The surface our antibody covers combines a stretch of helix, several strands and the loops beside them, with charged and hydrophobic side chains lying close together. It belongs to a protein containing a HicB-like antitoxin domain.

Here is the target sequence: MSEYMISINIEHLDEGGYRATSDSIQGLIAQGRTIAETMEIAQDVAKKLIESYFEHGDPLPEQMVPSTRLIKNIRIPVSVTV

And here is the antibody Fv we start from: VH: QITLKESGPTLVKPTQTLTLTCTFSGFLLSTDQVDASWIRQPPGKALEWLASIAYNDLKVYNPSLKSRLTVTKDTSKNQVVLTMTNMDPVDTATYYCARQSFQSFAYWGQGTLVTVSS VL: DIQMTQSPSSLSTSVGDRVTITCRASQDIRSNLAWYQQKPGKAPKLLIYDATSLQSGVASRFSGSGSGTDFTFTISSLQPEDVATYFCQQTLMPPFTFGQGTKLEIK

Predicted starting complex, target first:
């Protein structure tokens, strides 16, 4: 099992909710109600796309590399009730 | 009031290329955050999603048909265009364009039946 | 691809009856499910999105429930105008896939 780091773009939609897309994985699109949910769905979609590349022998996207030993400054969305 | 209308040929011969146009009214593809999709339905069978084009021109295709499909947007005419190459009798279906919201389809055109036969 | 399996494939009931249609996804789709009604010769009409949310302009006798892989569509009291084929669709990820449909008829 290998772990890959990908980058995503998340934007707020006029109709509400959020959409994730990726510059590193063409065809990644995910939508959710919160940033956190959208990130979870994007990860699920990315997993399926990466597995499809391996299954069909397609080359991995150029920006996909196995993770390194230490990753700093990761931003995580947090939903709170106030 | 949002409407969508499909236009294009209703009869196509095998191996030919199908081009369908969806014309939108009630919003502008140039300025509104609108995603468009093409979906087909063979007679008596389930719906099959073909392709989507997002407001920012991101294109997503059904993998089983990707080599045969191209979707484009002409914002000056407020139109989305589907091209499908190498048509075969099994591609006989009603073709719909739809407006996508939360990846479901709230607005549909009336559909156009495309028959592929010699 | 995420497969959507509907049951039953057809259903015949009486006006006023409660109708239940189920849809199963081949993998967890959270609440990313839509239900459509399609009458012969017409485009599908969206009834329910996000598994439980009623689309604007849709009668309140229609409802949806479920999450994960198992989903249910209900008509609380069948009306004559509800004769149609009903489809579910997963809305999680491309390729967006539809159930084969349930043809609903009145006895």
């Amino acid at each position: 099992m290998s772990e890959y780091m990908i980058s995503i773009n998340i934007e707020h939609l006029d109709e509400g909710g959020y959409r994730a897309t990726s510059d590193s994985i063409q065809g990644l699109i995910a939508q959710g109600r919160t940033i956190a949910e959208t990130m979870e769905i994007a990860q699920d979609v990315a997993k399926k796309l990466i597995e499809s590349y391996f299954e069909h022998g397609d080359p991995l996207p150029e920006q996909m590399v196995p993770s390194t030993r230490l990753i700093k400054n990761i931003r995580i969305p947090v939903s709170v009730t106030v | 009031q949002i409407t969508l209308k499909e236009s294009g040929p209703t009869l196509v011969k095998p191996t030919q290329t199908l081009t369908l146009t969806c014309t939108f009214s009630g919003f502008l593809l140039s300025t509104d955050q609108v995603d468009a999709s093409w979906i087909r339905q063979p007679p008596g069978k389930a719906l099959e999603w073909l392709a989507s084009i997002a407001y920012n021109d991101l294109k997503v295709y059904n993998p089983s048909l990707k080599s045969r499909l191209t979707v484009t947007k002409d914002t000056s005419k407020n139109q989305v265009v589907l091209t499908m190459t190498n048509m075969d009798p099994v591609d006989t279906a009603t073709y719909y364009c739809a407006r996508q919201s939360f990846q479901s389809f709230a607005y549909w055109g009336q559909g156009t039946l495309v028959t592929v036969s010699s | 691809d995420i497969q959507m399996t509907q049951s039953p494939s057809s259903l015949s009931t009486s006006v006023g009856d409660r109708v239940t249609i189920t849809c199963r996804a081949s993998q967890d789709i959270r609440s990313n499910l839509a239900w459509y009604q399609q009458k012969p010769g017409k485009a599908p009409k969206l009834l329910i999105y996000d598994a439980t949310s009623l689309q604007s302009g849709v009668a309140s006798r229609f409802s949806g429930s479920g999450s994960g892989t198992d989903f249910t569509f209900t008509i609380s009291s069948l009306q004559p105008e509800d004769v149609a084929t009903y489809f579910c669709q997963q809305t999680l990820m491309p390729p967006f896939t539809f159930g084969q449909g349930t043809k609903l008829e009145i006895k």

Every structure and every effect you will meet is computed, and none rests on a binding measurement. Binder residues carry H: for the heavy chain or L: for the light chain, and target residues have no prefix. Numbering runs sequentially along each chain, with no antibody scheme applied. Each round mutates the best design so far, which we call the template.

Round 1 is H:Q33K + L:R30Y, and the variant is predicted to bind worse. CDR-H1 gains a positive charge, while CDR-L1 trades one for an aromatic ring. Neither the starting design nor this variant can be placed reliably on the target, so contacts cannot explain the loss.

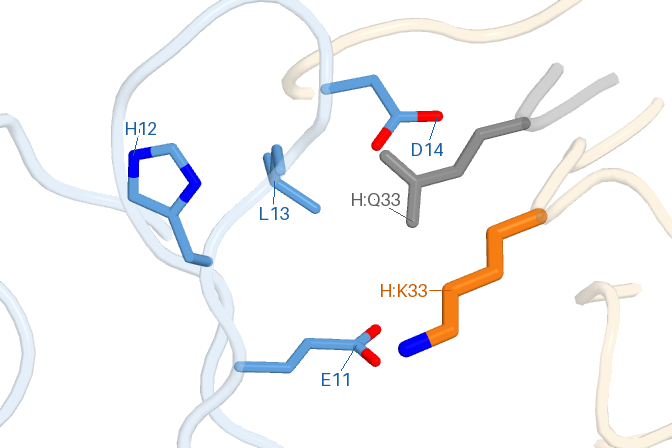
H:Q33K is shown with the old side chain in gray, the new one in orange, and target residues Glu11 to Asp14 in blue. Throughout, dashed lines are the polar contacts of just the one model drawn; the text counts only contacts that most of the models share.

Round 2, H:V60R + L:D50N, leaves predicted binding about the same. A long cation replaces a small hydrophobic group in CDR-H2, and CDR-L2 loses an acid. The placement is still uncertain, and we keep the starting template.

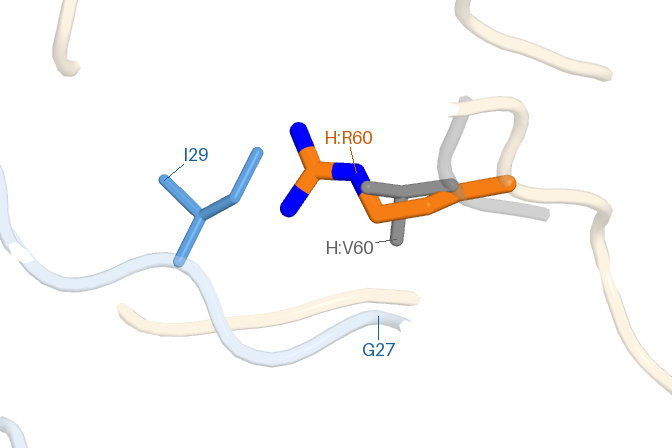
H:V60R appears with the target's Gly27 and Ile29.

In round 3, H:D35Q is predicted to destabilize the complex. A short, negative side chain in CDR-H1 becomes longer and neutral. Either charge or size could matter, but we have no dependable geometry to decide between them.

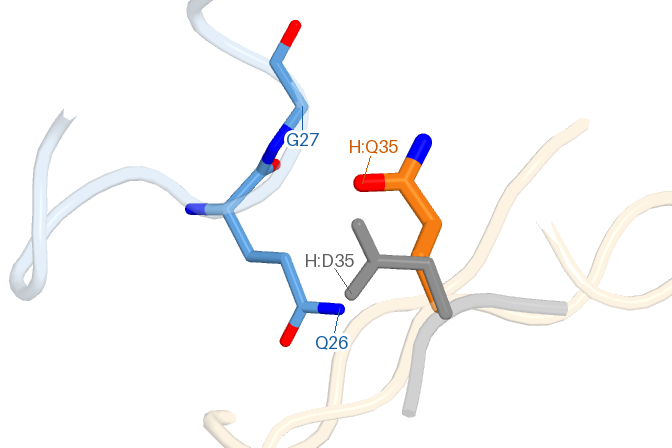
H:D35Q is shown with the target's Gln26 and Gly27, with the old binder laid onto the new pose.

Round 4 tries H:D35Q + L:L92F, which is also predicted to bind worse than the template. Enlarging a CDR-L3 leucine to phenylalanine does not rescue the heavy-chain mutation, and the binding mode remains unresolved.

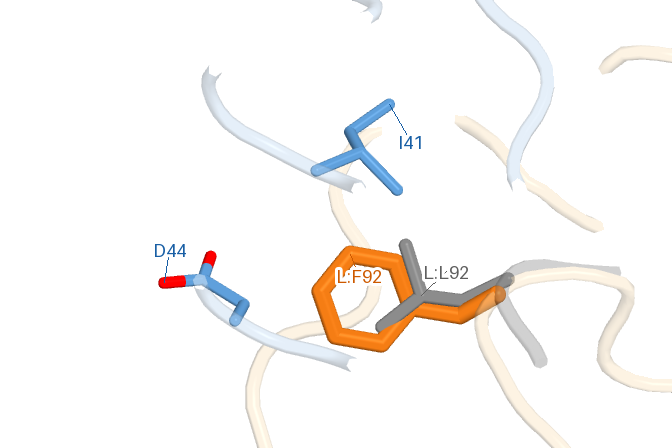
L:L92F appears with the target's Ile41 and Asp44.

With H:F102Y + H:Q103V in round 5, the prediction is a less stable complex. In CDR-H3, a ring gains a hydroxyl and its polar neighbor becomes short, branched and hydrophobic. Without trustworthy contacts, we cannot say which is responsible.

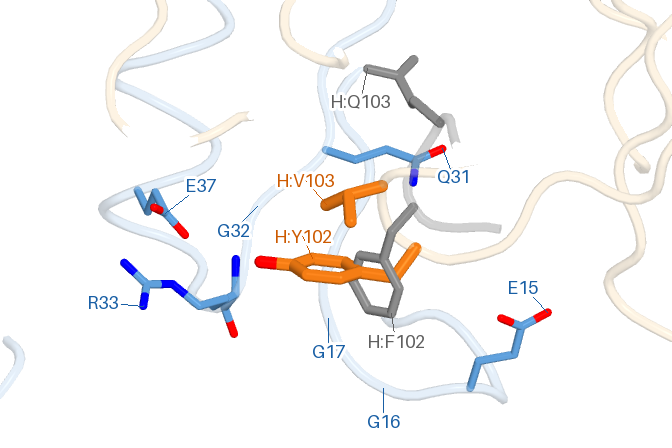
H:F102Y + H:Q103V is shown with target residues including Glu15 to Gly17 and Gln31 to Arg33.

Round 6 brings H:S101Q, and predicted binding is essentially unchanged. The longer polar side chain in CDR-H3 seems tolerated, although the antibody still has no settled position. The template stays.

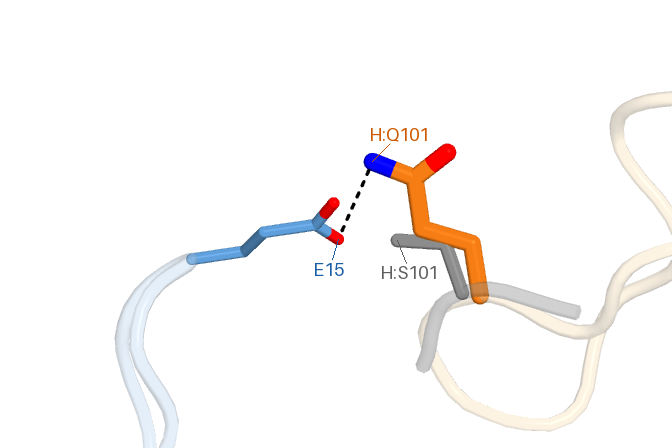
H:S101Q appears with the target's Glu15.

Round 7 combines H:Q33E + H:Q103L + L:R30S, a set predicted to destabilize the complex. Adding an acid and removing an arginine makes the binder more negative, while CDR-H3 becomes more hydrophobic. The modelled structure is too uncertain to separate these effects.

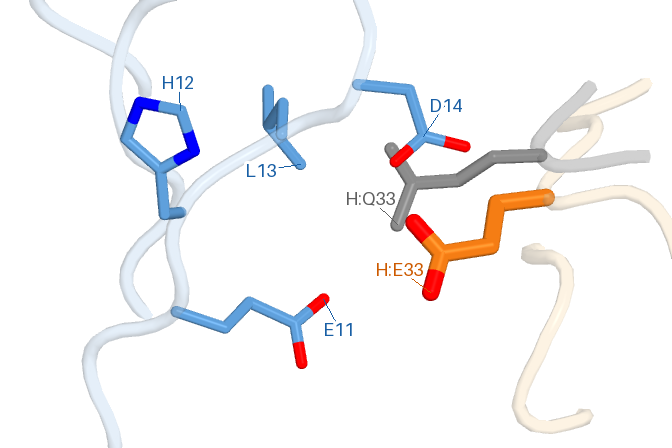
H:Q33E is shown with the target's Glu11, His12, Leu13 and Asp14.

In round 8, H:A54F is predicted to bind better. We now have a placement firm enough to interpret. Where CDR-H2 offered only a methyl group, H:Phe54 lays a ring against Arg19 and Ile29 on the target's strands. An aromatic face suits both the hydrocarbon of isoleucine and the long stem and flat head of arginine, so it plausibly covers surface that alanine cannot reach. This single mutation earns the credit and enters the template.

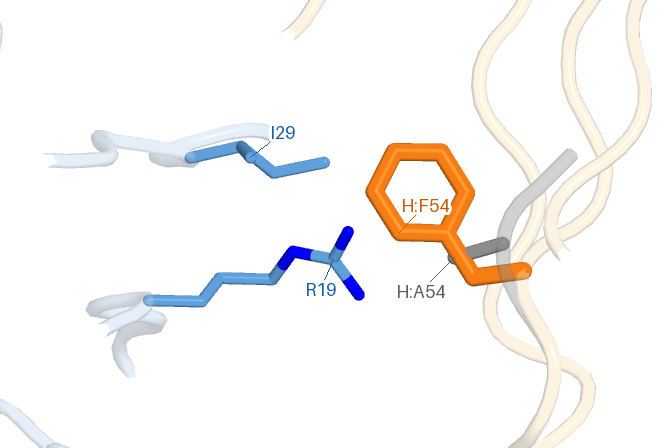
H:A54F appears with the target's Arg19 and Ile29.

Round 9, H:F102W + L:D28P, is predicted to stabilize the complex. H:Phe102 rests on Glu15 and Gly16, whereas the larger H:Trp102 spreads across Gly16, Gly17, Gln31, Gly32 and Arg33. Glycines leave the backbone exposed, which can let a broad ring lie close.

In CDR-L1, L:Pro28 keeps the hydrogen bond that L:Asp28 makes to Lys48, since that bond uses the binder's backbone. Elsewhere, the salt bridge from L:Asp50 to Arg33 is lost. The wider reach of tryptophan is an attractive explanation for the gain, but proline may also help by stiffening its loop. Both are carried forward.

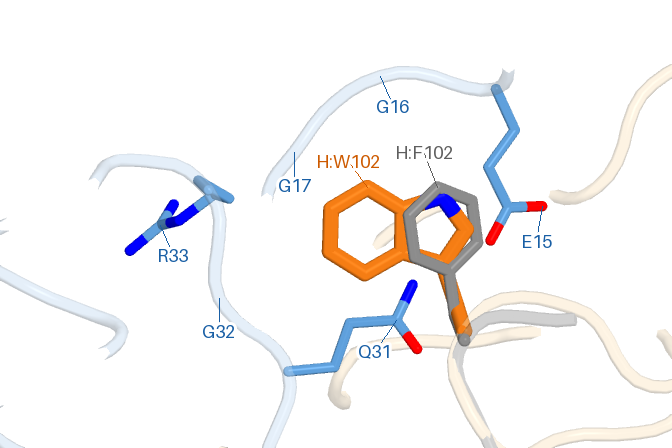
H:F102W is shown with target residues Glu15 to Gly17 and Gln31 to Arg33.

For round 10 we have H:L58K + H:S101T + H:W102F, and this variant is predicted to bind worse. In CDR-H2, H:Leu58 only grazes Thr21 and Ile29, while lysine settles against Thr21 and hydrogen-bonds to the backbone of Gln26. In CDR-H3, however, threonine loses the hydrogen bond from H:Ser101 to Glu15, and phenylalanine merely brushes Glu15, Gly16 and Gln31.

Salt bridges appear from H:Arg99 to Glu15 and from L:Asp50 to Arg33. My inference is that these added polar contacts fail to repay the looser fit of CDR-H3, though no mutation is tested alone.

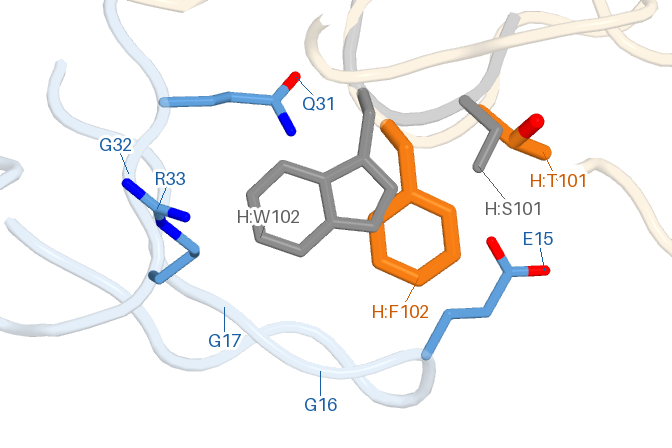
H:W102F + H:S101T appears with target residues Glu15 to Gly17 and Gln31 to Arg33.

Round 11, L:T52S, makes no appreciable difference to predicted binding. Neither side chain at this CDR-L2 position stays in contact with the target, which probably explains why removing a methyl group matters so little. We keep threonine.

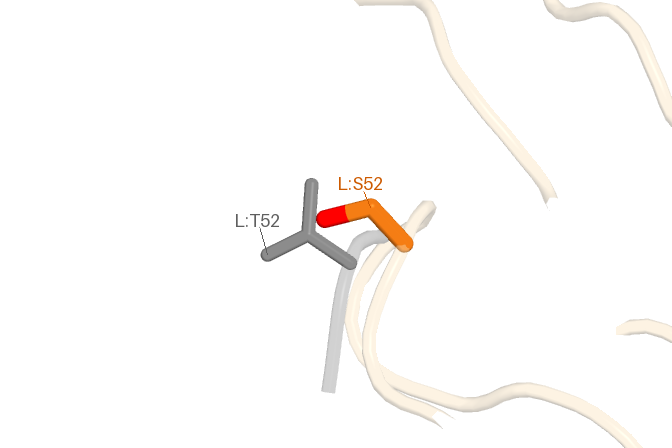
L:T52S is shown with no target residue close enough to be drawn.

In round 12, L:N32V + L:M93D is predicted to bind far worse. L:Asn32 has no lasting target contact, but L:Met93 in CDR-L3 lies against Val45, Lys48 and Leu49 on the helix. The variant can no longer be placed reliably. Aspartate is short and costly to strip of water, so it is a likely mismatch for that largely hydrophobic patch. Valine could also disturb CDR-L1 from within.

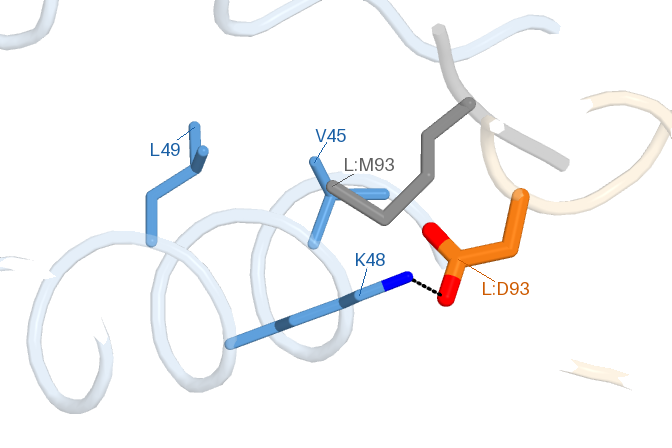
L:M93D appears with the target's Val45, Lys48 and Leu49.

Round 13 pairs H:W102D + L:L92F and is predicted to destabilize the complex greatly. H:Asp102 makes a hydrogen bond to Gln31 but gives up the broad packing of tryptophan. L:Phe92 keeps leucine's contacts with Val45 and Lys48 and adds Ile41 and Asp44, while the backbone bond from L:Pro28 to Lys48 disappears.

Losing the large ring is a plausible cause, but phenylalanine may also shift the light chain on the helix. Touching more of that helix is evidently not enough to save this pair.

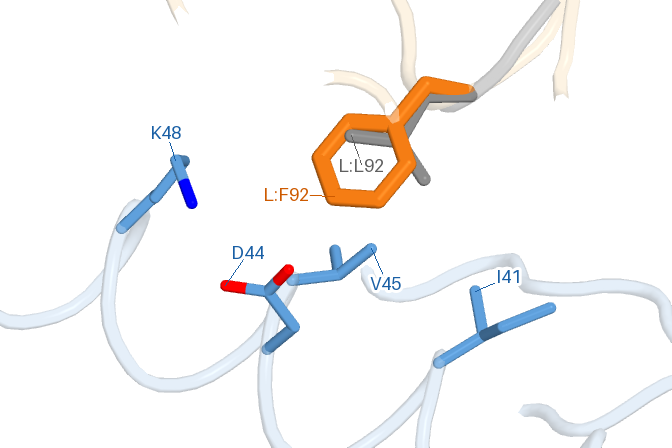
L:L92F is shown with the target's Ile41, Asp44, Val45 and Lys48.

With H:Q100L + H:Q103L + H:S104R in round 14, the antibody is predicted to bind better. All three sit in CDR-H3, but positions 100 and 104 make no persistent target contact before or after. H:Gln103 rests on Gln31, and H:Leu103 extends that contact to Ile29, a natural hydrophobic partner. Meanwhile, H:Trp102 gives up its packing against Gln31.

The leucine at 103 offers the visible explanation, although the other two mutations may shape the loop. That same leucine belongs to the losing set of round 7, with different companions on a different template, so a group's result need not apply to each member. All three mutations join the template.

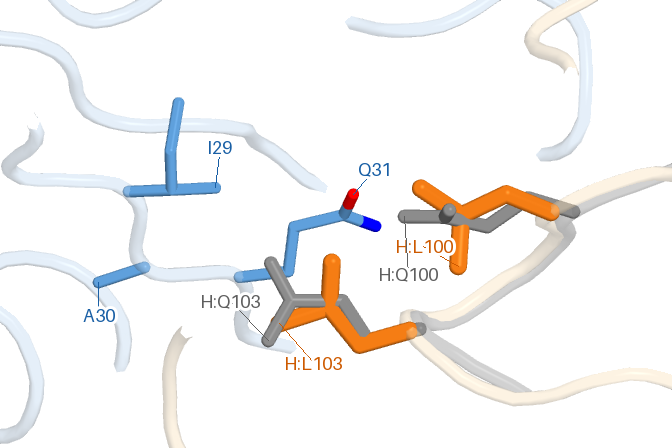
H:Q103L + H:Q100L appears with the target's Ile29, Ala30 and Gln31.

Round 15 is H:Q33L + H:S101R + L:P28I, and the prediction is much worse binding. In the template, H:Gln33 lies against Asp14 and hydrogen-bonds to both its side chain and its backbone. H:Ser101 bonds to Glu15, and the backbone of L:Pro28 to Lys48.

The variant has no dependable placement, so we must reason from chemistry. Leucine cannot reproduce glutamine's side-chain bonds, and isoleucine removes proline's constraint on the loop. Arginine may fit poorly despite its complementary charge, although glutamine's neutral result there in round 6 cautions against blaming length alone.

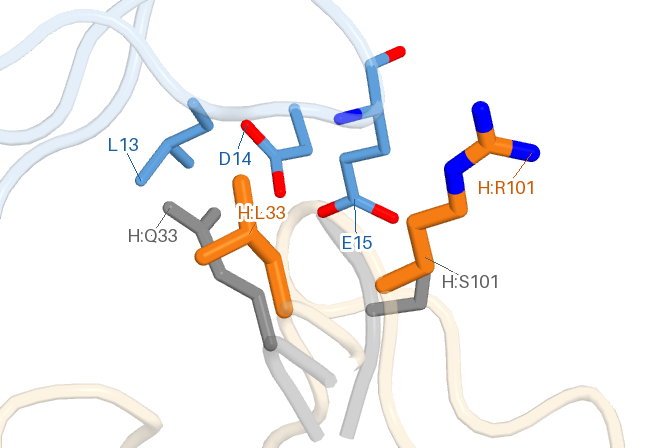
H:Q33L + H:S101R is shown with the target's Leu13, Asp14 and Glu15, with the variant laid onto the earlier design's pose.

In round 16, H:L103N is predicted to destabilize the complex. Leucine sits snugly against Ile29 and Gln31, whereas asparagine only skims them, and a new contact from H:Gln33 to Leu13 does not compensate. The two side chains are similarly branched but differ sharply in polarity, which suggests that hydrophobic packing matters here in this template.

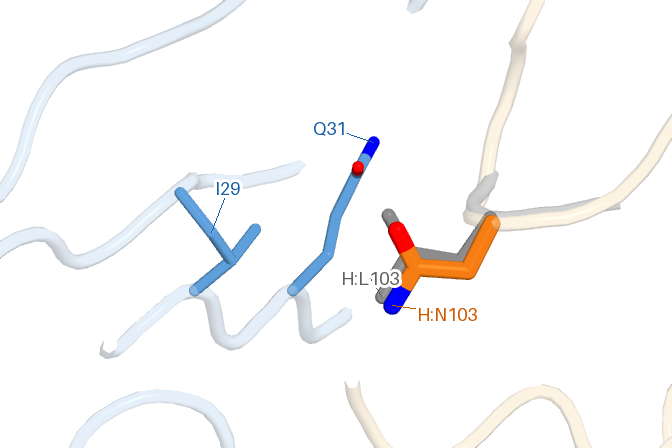
H:L103N appears with the target's Ile29 and Gln31.

Round 17 tries L:R30S, and the variant is predicted to bind worse. L:Arg30 forms a salt bridge with Glu40 and leans on Ile41, while serine holds no steady contact. H:Leu103 also loses its packing against Ile29. Arginine probably suits this part of the helix because it supplies both a charged tip and a long hydrocarbon stem, and we retain it.

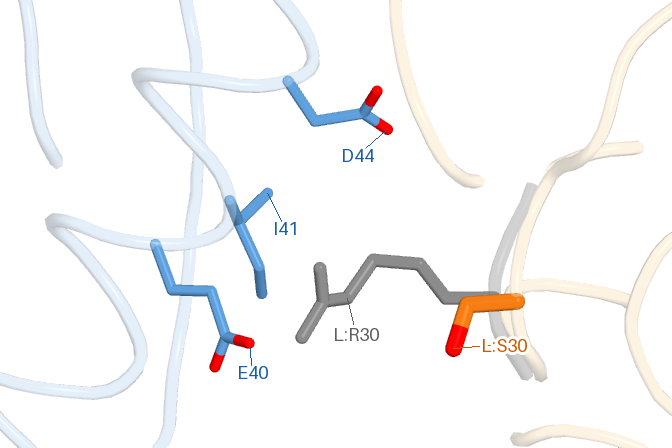
L:R30S is shown with the target's Glu40, Ile41 and Asp44.

The best design overall is therefore the template from round 14: VH: QITLKESGPTLVKPTQTLTLTCTFSGFLLSTDQVDASWIRQPPGKALEWLASIFYNDLKVYNPSLKSRLTVTKDTSKNQVVLTMTNMDPVDTATYYCARLSWLRFAYWGQGTLVTVSS VL: DIQMTQSPSSLSTSVGDRVTITCRASQPIRSNLAWYQQKPGKAPKLLIYDATSLQSGVASRFSGSGSGTDFTFTISSLQPEDVATYFCQQTLMPPFTFGQGTKLEIK

It carries H:A54F + H:Q100L + H:F102W + H:Q103L + H:S104R + L:D28P. It is predicted to bind far better than the starting antibody, with moderate confidence in the modelled interface.

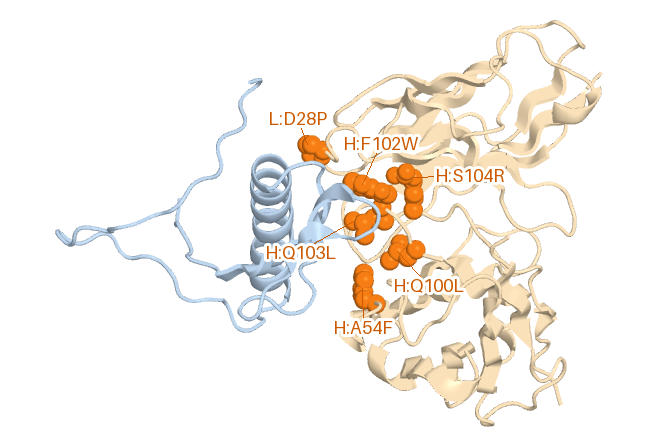
The whole final complex is shown with the target in pale blue, the binder in pale orange, and side chains that differ from the start as orange spheres.

So what does this target want? On the strands, the predictions favor hydrophobic cover around Ile29, with an aromatic ring at H:54 that also meets Arg19 and a leucine at H:103 that also meets Gln31. Single mutations support both choices. H:Val60 and L:Pro94 add to the packing on Ile29, while H:Asp35 pairs with Arg19 and H:Tyr55 hydrogen-bonds to Glu11.

Over Gly16, Gly17 and Gly32, the predictions favor a broad ring such as H:Trp102. At the acidic loop, they favor hydrogen-bonding partners, with H:Gln33 for Asp14 and H:Ser101 and the backbone of H:Trp102 for Glu15. These preferences are less certain because they rest on combined mutations.

On the helix, the favored design offers Glu40 a long cation, L:Arg30, covers Val45 and Lys48 with the nonpolar L:Leu92 and L:Met93, and holds Lys48 through the backbone of L:Pro28. The predictions argue against shortening L:30 to serine, replacing the acid at H:35 with glutamine, or putting a small polar residue at H:103. More tentatively, they disfavor aspartate at H:102 or L:93, and giving up close packing in exchange for extra salt bridges.